Mutating a minibinder against an Oceanospirillales N-acetyltransferase

The surface this binder covered was a short stretch of helix, the strands beside it and their connecting loops, on an N-acetyltransferase from Oceanospirillales. It offered a largely hydrophobic middle, with acidic side chains at one edge and an arginine at another. All the structures and outcomes here were computed, and none was measured in a lab.

Target sequence: MTSERLEITPLRLADAGDILRLLNDADFLRFIGDRGVRTLEDACDYLRRGPLQSYSRHGIGLWRVGLRQTGAMIGVCGLLCREPLEMPDLGYALLMEFRHQGYAREASQRVLDYARDGLQLPRVLALVDPLNEDSIGLLNRLGFRPLKQLQLEAQGPSLLLLVKRLAPRSGPLRVTPAPSRGGAC

Starting binder, 64 residues: MKRSFASPLSLLYFLFARVLSNPENFERYRSEFESAYRSFGDRGLSERDREVIEDMLDVIEESR

Computed backbone of the complex, before any changes:
């Protein structure tokens, strides 16, 4: 997948160093959680058991986000399959130096376009901590709407579940692009 | 502590989550949500924002 400034590709074990930085970022720890990943070996294990296994099992997962111009990894973005949820959810995280430059929106929109056009998903979910104003703002601009509250773990944080219905581009007989095939799932 | 929110919608999302996470205080927190929403009047919220807020109200009522 490509966008104006970004290349979105599968994560590889070679990304372990950048993954280690990302998983220990202060905002990641605050809003996503501590995965206990402290060493390069831990990051390789995370990659094998997380994204790489998800690609094999589901054909989707958390992908590497890199700058097209430099090849540098700036974060991750993708579609996550979580056991209690019937549809994938959008997940993203950027390294601190790459925030507030429109990259999270650009990556997320490209992944949502793939979900609509490549996977023909009727909708995509999102989970967000209600104190994460940046993510709430982004999800609102991406067209997500509130659905309910839930906890993924019995003693975990209370999260908001949001939904974006995906509409394929409609035929020419409508004033605006209209109903998608999104209700087929 | 007084919290500064980036926008009216961000504040309403926080208050919305507080209603849902605190069922024993449902009526109080619902009232505070509605009061905050009303306090913006015709300003600070787009028509799209109001549609999102109406979805929040529906979810709040379903959680009763």

The binder's opening loop lay by target Glu133, its first helix crossed target Ile136, Pro146 and Leu160, and its third helix ran along target Arg145 to Leu147. Each mutant was made from the best design so far and compared with it.

Ala6→Leu changed a binder loop residue whose backbone hydrogen bonded to target Glu133. Predicted affinity decreased sharply. The leucine only grazed Glu133, and binder Phe5 and Ser10 lost contact with it too. A greasy side chain was probably a poor neighbor for the carboxylate.

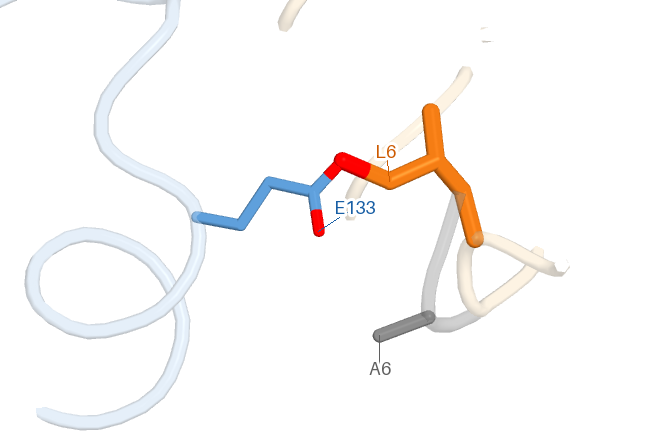
Ala6→Leu beside target Glu133, with the old side chain in gray, the new one in orange and target residues in blue. Here and below, any dashes link polar atoms that lie close in one sampled model; the text goes by what most predictions agree on, which may be fewer bonds.

Leu9→Glu put a charge in the binder's first helix, where leucine had packed against target Asn140. The mutation was computed to be very unfavorable. No reliable pose emerged, so any explanation is tentative, but partly burying a carboxylate is usually costly.

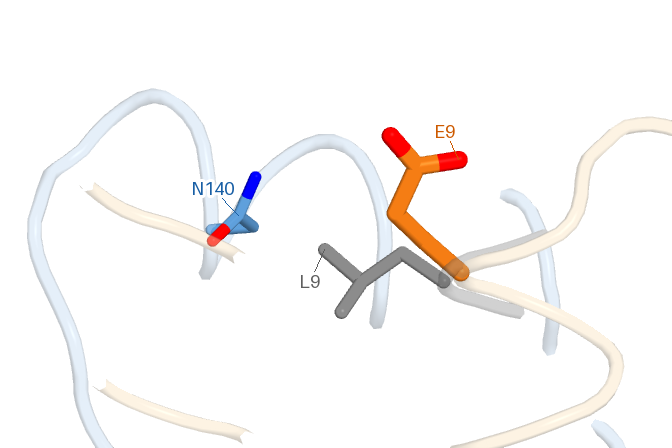
Leu9→Glu overlaid on the earlier design's pose, with target Asn140.

Tyr13→Phe removed the hydroxyl from a binder ring that rested on target Ile136, Pro146 and Leu160. Predicted binding was greatly reduced. The ring kept Ile136 and Leu160 but traded Pro146 for Leu162. The hydroxyl may have helped seat it, although no hydrogen bond had been evident.

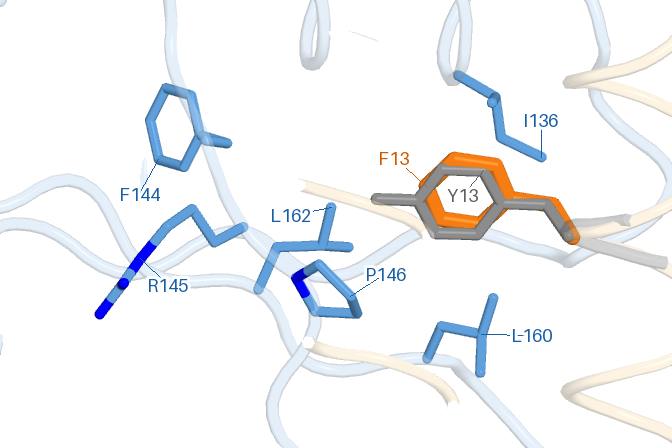
Tyr13→Phe among target Ile136, Pro146, Leu160 and Leu162.

In the binder's loop, Phe5→Ile replaced a ring that lay against target Glu133. Predicted affinity fell a long way. Isoleucine found no lasting contact, perhaps because it lacked the ring's reach and flat face.

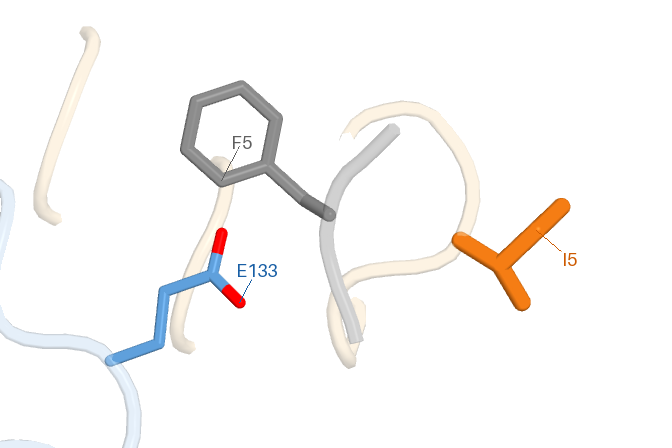
Phe5→Ile near target Glu133.

Glu51→Asp shortened an acid in the binder's third helix that formed a salt bridge with target Arg145. Predicted binding was much reduced. A backbone hydrogen bond to Arg145 replaced the bridge. Elsewhere, binder Tyr13 gained Leu162, Val52 gained Arg145, and Ser21 lost its hydrogen bond to target Ser158. The shorter side chain may have unsettled the wider fit.

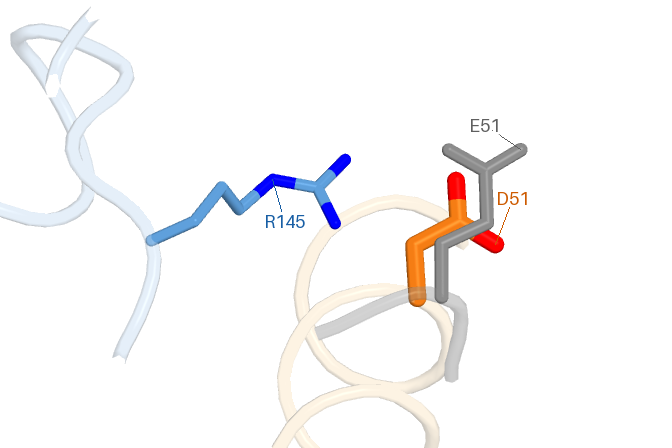
Glu51→Asp beside target Arg145.

One turn along, binder Asp55 also paired with target Arg145 and packed against Pro146. Asp55→Thr was computed to be strongly unfavorable. Threonine kept Pro146 but lost the salt bridge, suggesting that the charge mattered here.

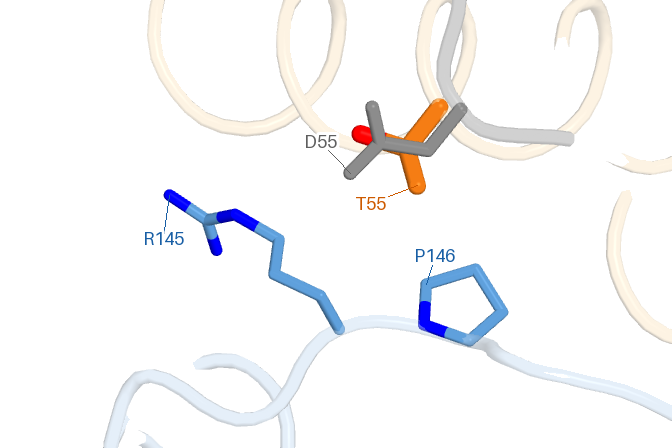
Asp55→Thr with target Arg145 and Pro146.

Ser10→Ala took the hydroxyl from a first-helix residue touching target Glu133. Predicted affinity decreased. Alanine made no stable contact, binder Phe5 and Ala6 let go of Glu133, and Leu9 left Asn140. Binder Arg3 gained a salt bridge to Glu133 and Val59 reached Pro146 and Lys148, but these apparently did not compensate. The small polar serine may have kept this end in register.

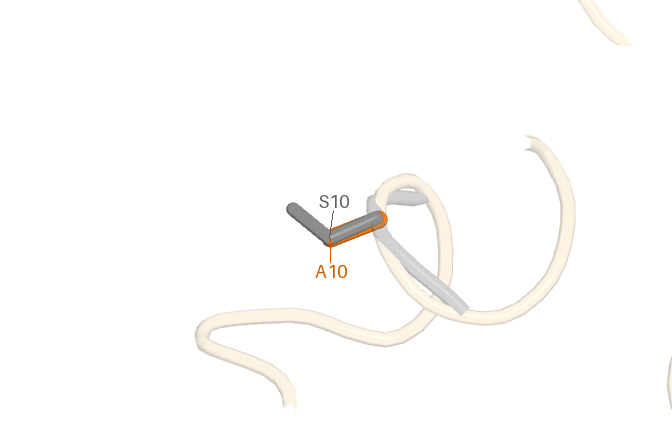
Ser10→Ala, with the old binder overlaid on the new pose and no target residue near enough to draw.

Asp55→Tyr put a large ring in place of the binder acid that met target Arg145 and Pro146. Predicted binding dropped steeply. Tyrosine packed against both but could not form the salt bridge, while binder Glu51 lost its own bridge and Val59 left Leu147. As with threonine, packing seemed no substitute for the charge.

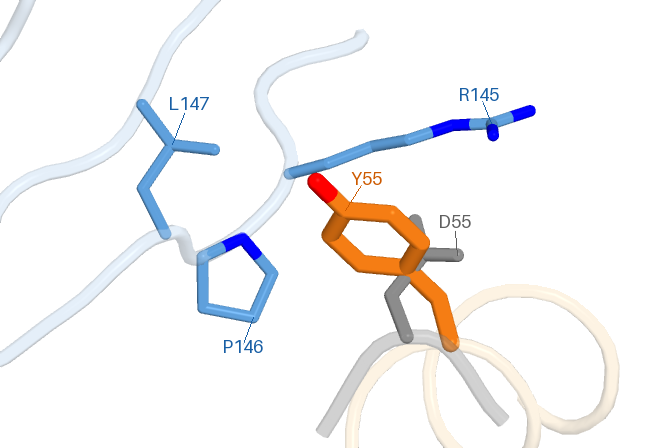
Asp55→Tyr with target Arg145, Pro146 and Leu147.

Phe5→Tyr added a hydroxyl to the binder ring lying on target Glu133. This was computed to be unfavorable, though less so than isoleucine. Tyrosine only brushed Glu133, so keeping a ring may have preserved part of the fit.

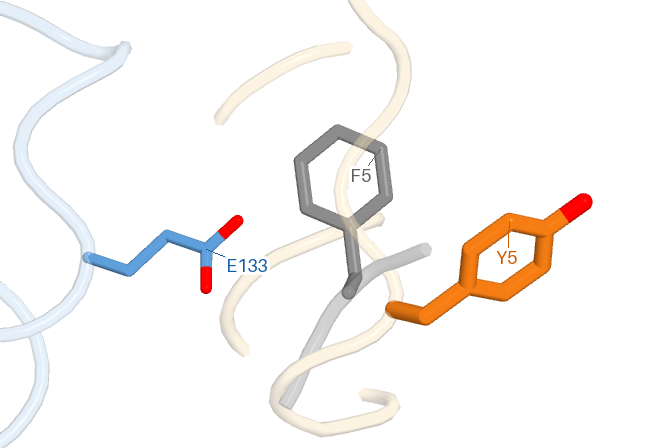
Phe5→Tyr near target Glu133.

Phe5→Lys swapped the same ring for a positive charge near target Glu133. Predicted affinity decreased markedly. Lysine hardly reached the glutamate and formed no salt bridge. Binder Ala6 lost its backbone hydrogen bond, though Tyr13 gained Leu162. The position seemed to need phenylalanine's shape more than a complementary charge.

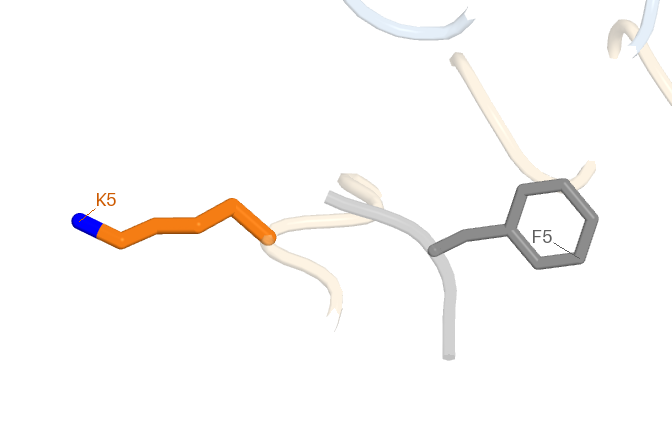
Phe5→Lys, with the old binder overlaid on the new pose and no target residue near enough to draw.

Ala17→His enlarged a first-helix residue that sat against target Pro130 and Leu160. Predicted binding was improved, and this mutant became the best design so far. Histidine kept those contacts, packed against target Ser158 and hydrogen bonded to its side chain and backbone, while binder Tyr13 picked up Leu162. A ring with polar nitrogens probably suited this border between hydrophobic and polar surface.

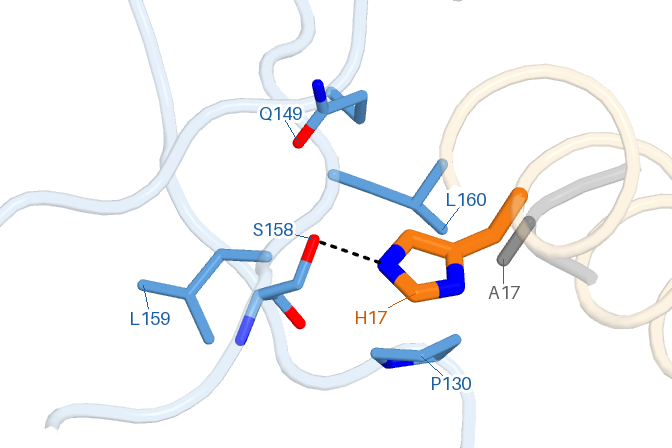
Ala17→His with target Pro130, Ser158, Leu159 and Leu160.

With His17 in place, Glu62→Thr altered a residue near the end of the binder's third helix that had no persistent target contact. Predicted binding was essentially unchanged. Threonine also stayed free of the target, which likely explains the indifference, and Glu62 was retained.

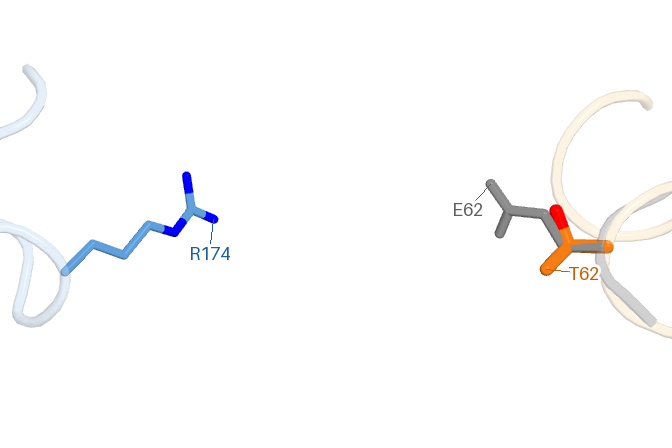
Glu62→Thr with target Arg174.

Tyr13→Arg replaced the binder ring that now touched target Ile136, Pro146, Leu160 and Leu162. The computed effect was severely unfavorable, and the complex could not be placed with confidence. A flexible, charged side chain was presumably a poor match for a hydrophobic site where even phenylalanine had not sufficed.

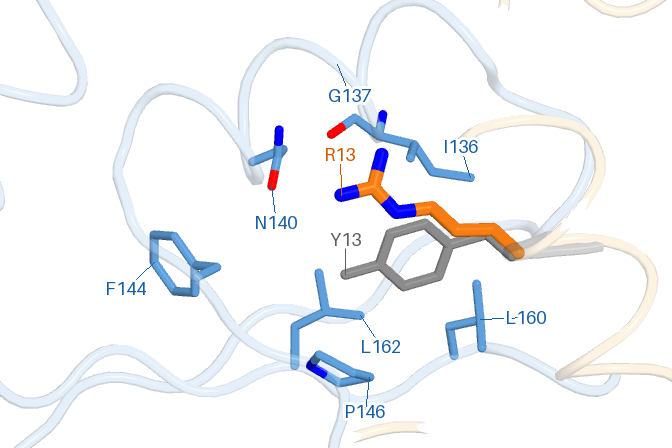
Tyr13→Arg overlaid on the earlier design's pose, with target Ile136, Pro146, Leu160 and Leu162.

Arg3→Gly removed a binder loop side chain that, in the best design so far, leaned on target Leu131. Predicted affinity decreased greatly. The pose was too uncertain to read, but glycine would give up that packing and might make the loop floppier.

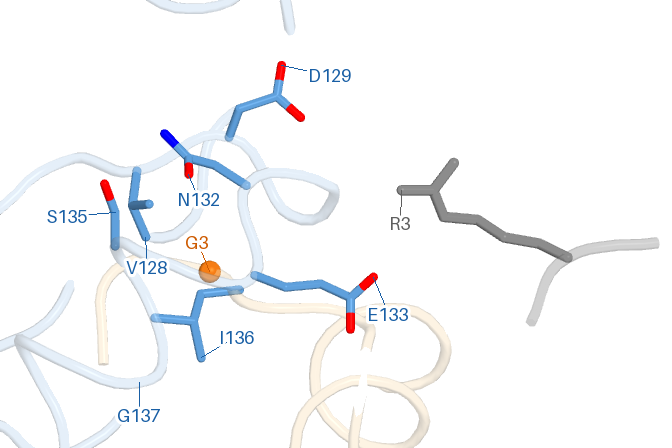
Arg3→Gly overlaid on the earlier design's pose, with target residues including Asp129, Asn132 and Glu133.

Ala6→Arg lengthened the binder residue whose backbone bonded to target Glu133. Predicted affinity increased, making this the best design so far. Arginine preserved the backbone bond, packed against Glu133 and formed salt bridges with it and target Asp134. Binder Ser10 also gained a hydrogen bond to Glu133. Set beside the leucine result, this suggests that the acidic edge had room for a larger residue if it brought positive charge.

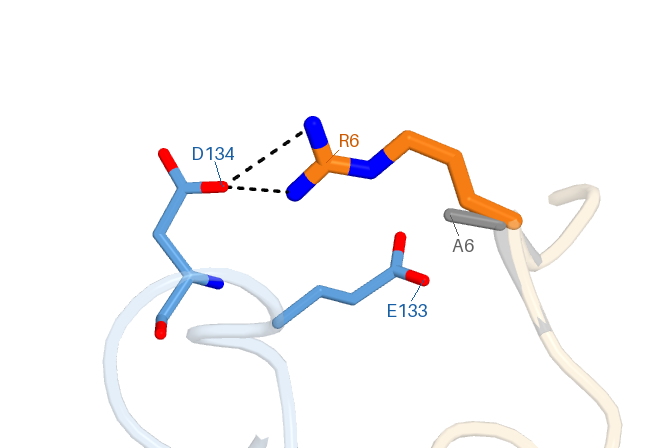
Ala6→Arg with target Glu133 and Asp134.

On the design carrying Arg6 and His17, Glu51→Gln neutralized a binder acid paired with target Arg145. Predicted binding stayed about level, and Glu51 was kept. Glutamine exchanged the salt bridge for a backbone hydrogen bond, just as aspartate had, so losing the bridge cannot easily explain aspartate's large penalty. Length may have mattered more than charge, although the two mutants had different parents.

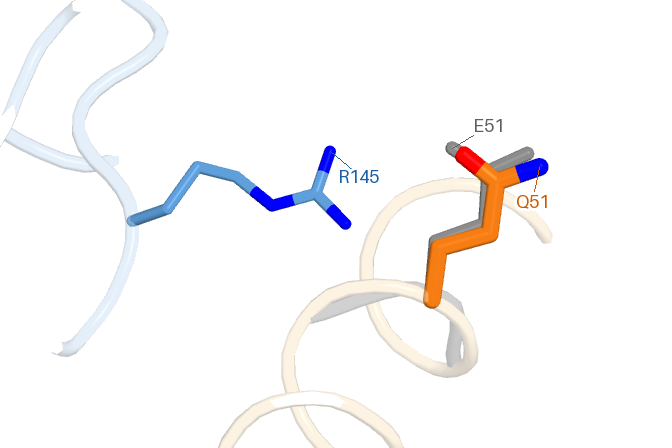
Glu51→Gln beside target Arg145.

Val52→Phe enlarged a third-helix residue that rested on target Pro146. Predicted binding was drastically reduced. The ring touched target Ile136, Asn140, Phe144, Arg145, Pro146 and Leu162, but the whole binder shifted. Its Tyr13 gained contacts with Glu133, Gly137 and Asn140, while Phe5 left Leu131 and Glu133 and Arg6 lost its backbone bond. The extra bulk probably levered the loop out of position.

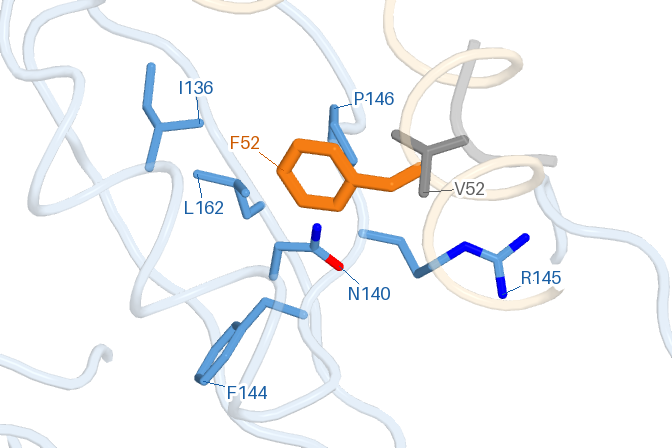
Val52→Phe among target Ile136, Asn140, Phe144, Arg145, Pro146 and Leu162.

The best design overall carried Ala17→His and Ala6→Arg. Its modelled interface was confident, and its predicted binding was greatly improved over the start.

Final binder: MKRSFRSPLSLLYFLFHRVLSNPENFERYRSEFESAYRSFGDRGLSERDREVIEDMLDVIEESR

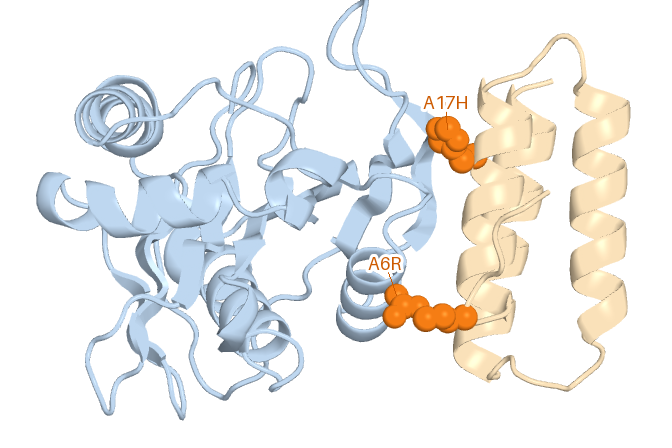
The final complex, with the target in pale blue, the binder in pale orange and the side chains that differ from the start as orange spheres.

For this target, the predictions favor a hydrophobic center with polar partners matched to its edges. In the center, that means binder Tyr13 over target Ile136, Pro146, Leu160 and Leu162, Leu9 against Asn140, and a compact Val52 on Pro146. Binder Phe14, Phe16, Leu20, Met56 and Val59 added packing but were not varied. At the edges, the predictions favor a ring that can hydrogen bond at binder position 17 for target Ser158, a long positive side chain at 6 for Glu133 and Asp134, and an acid at 55 for Arg145, with Arg3, Phe5 and Ser10 retained around target Leu131 and Glu133. Position 51 tolerated glutamine and position 62 threonine.

The predictions argue against glutamate at binder position 9, arginine or phenylalanine at 13, leucine at 6, glycine at 3, a shortened acid at 51 and a neutral residue at 55. They also discourage trading away Phe5 or the hydroxyl of Ser10, and adding bulk at 52, where new contacts came at the expense of the existing fit.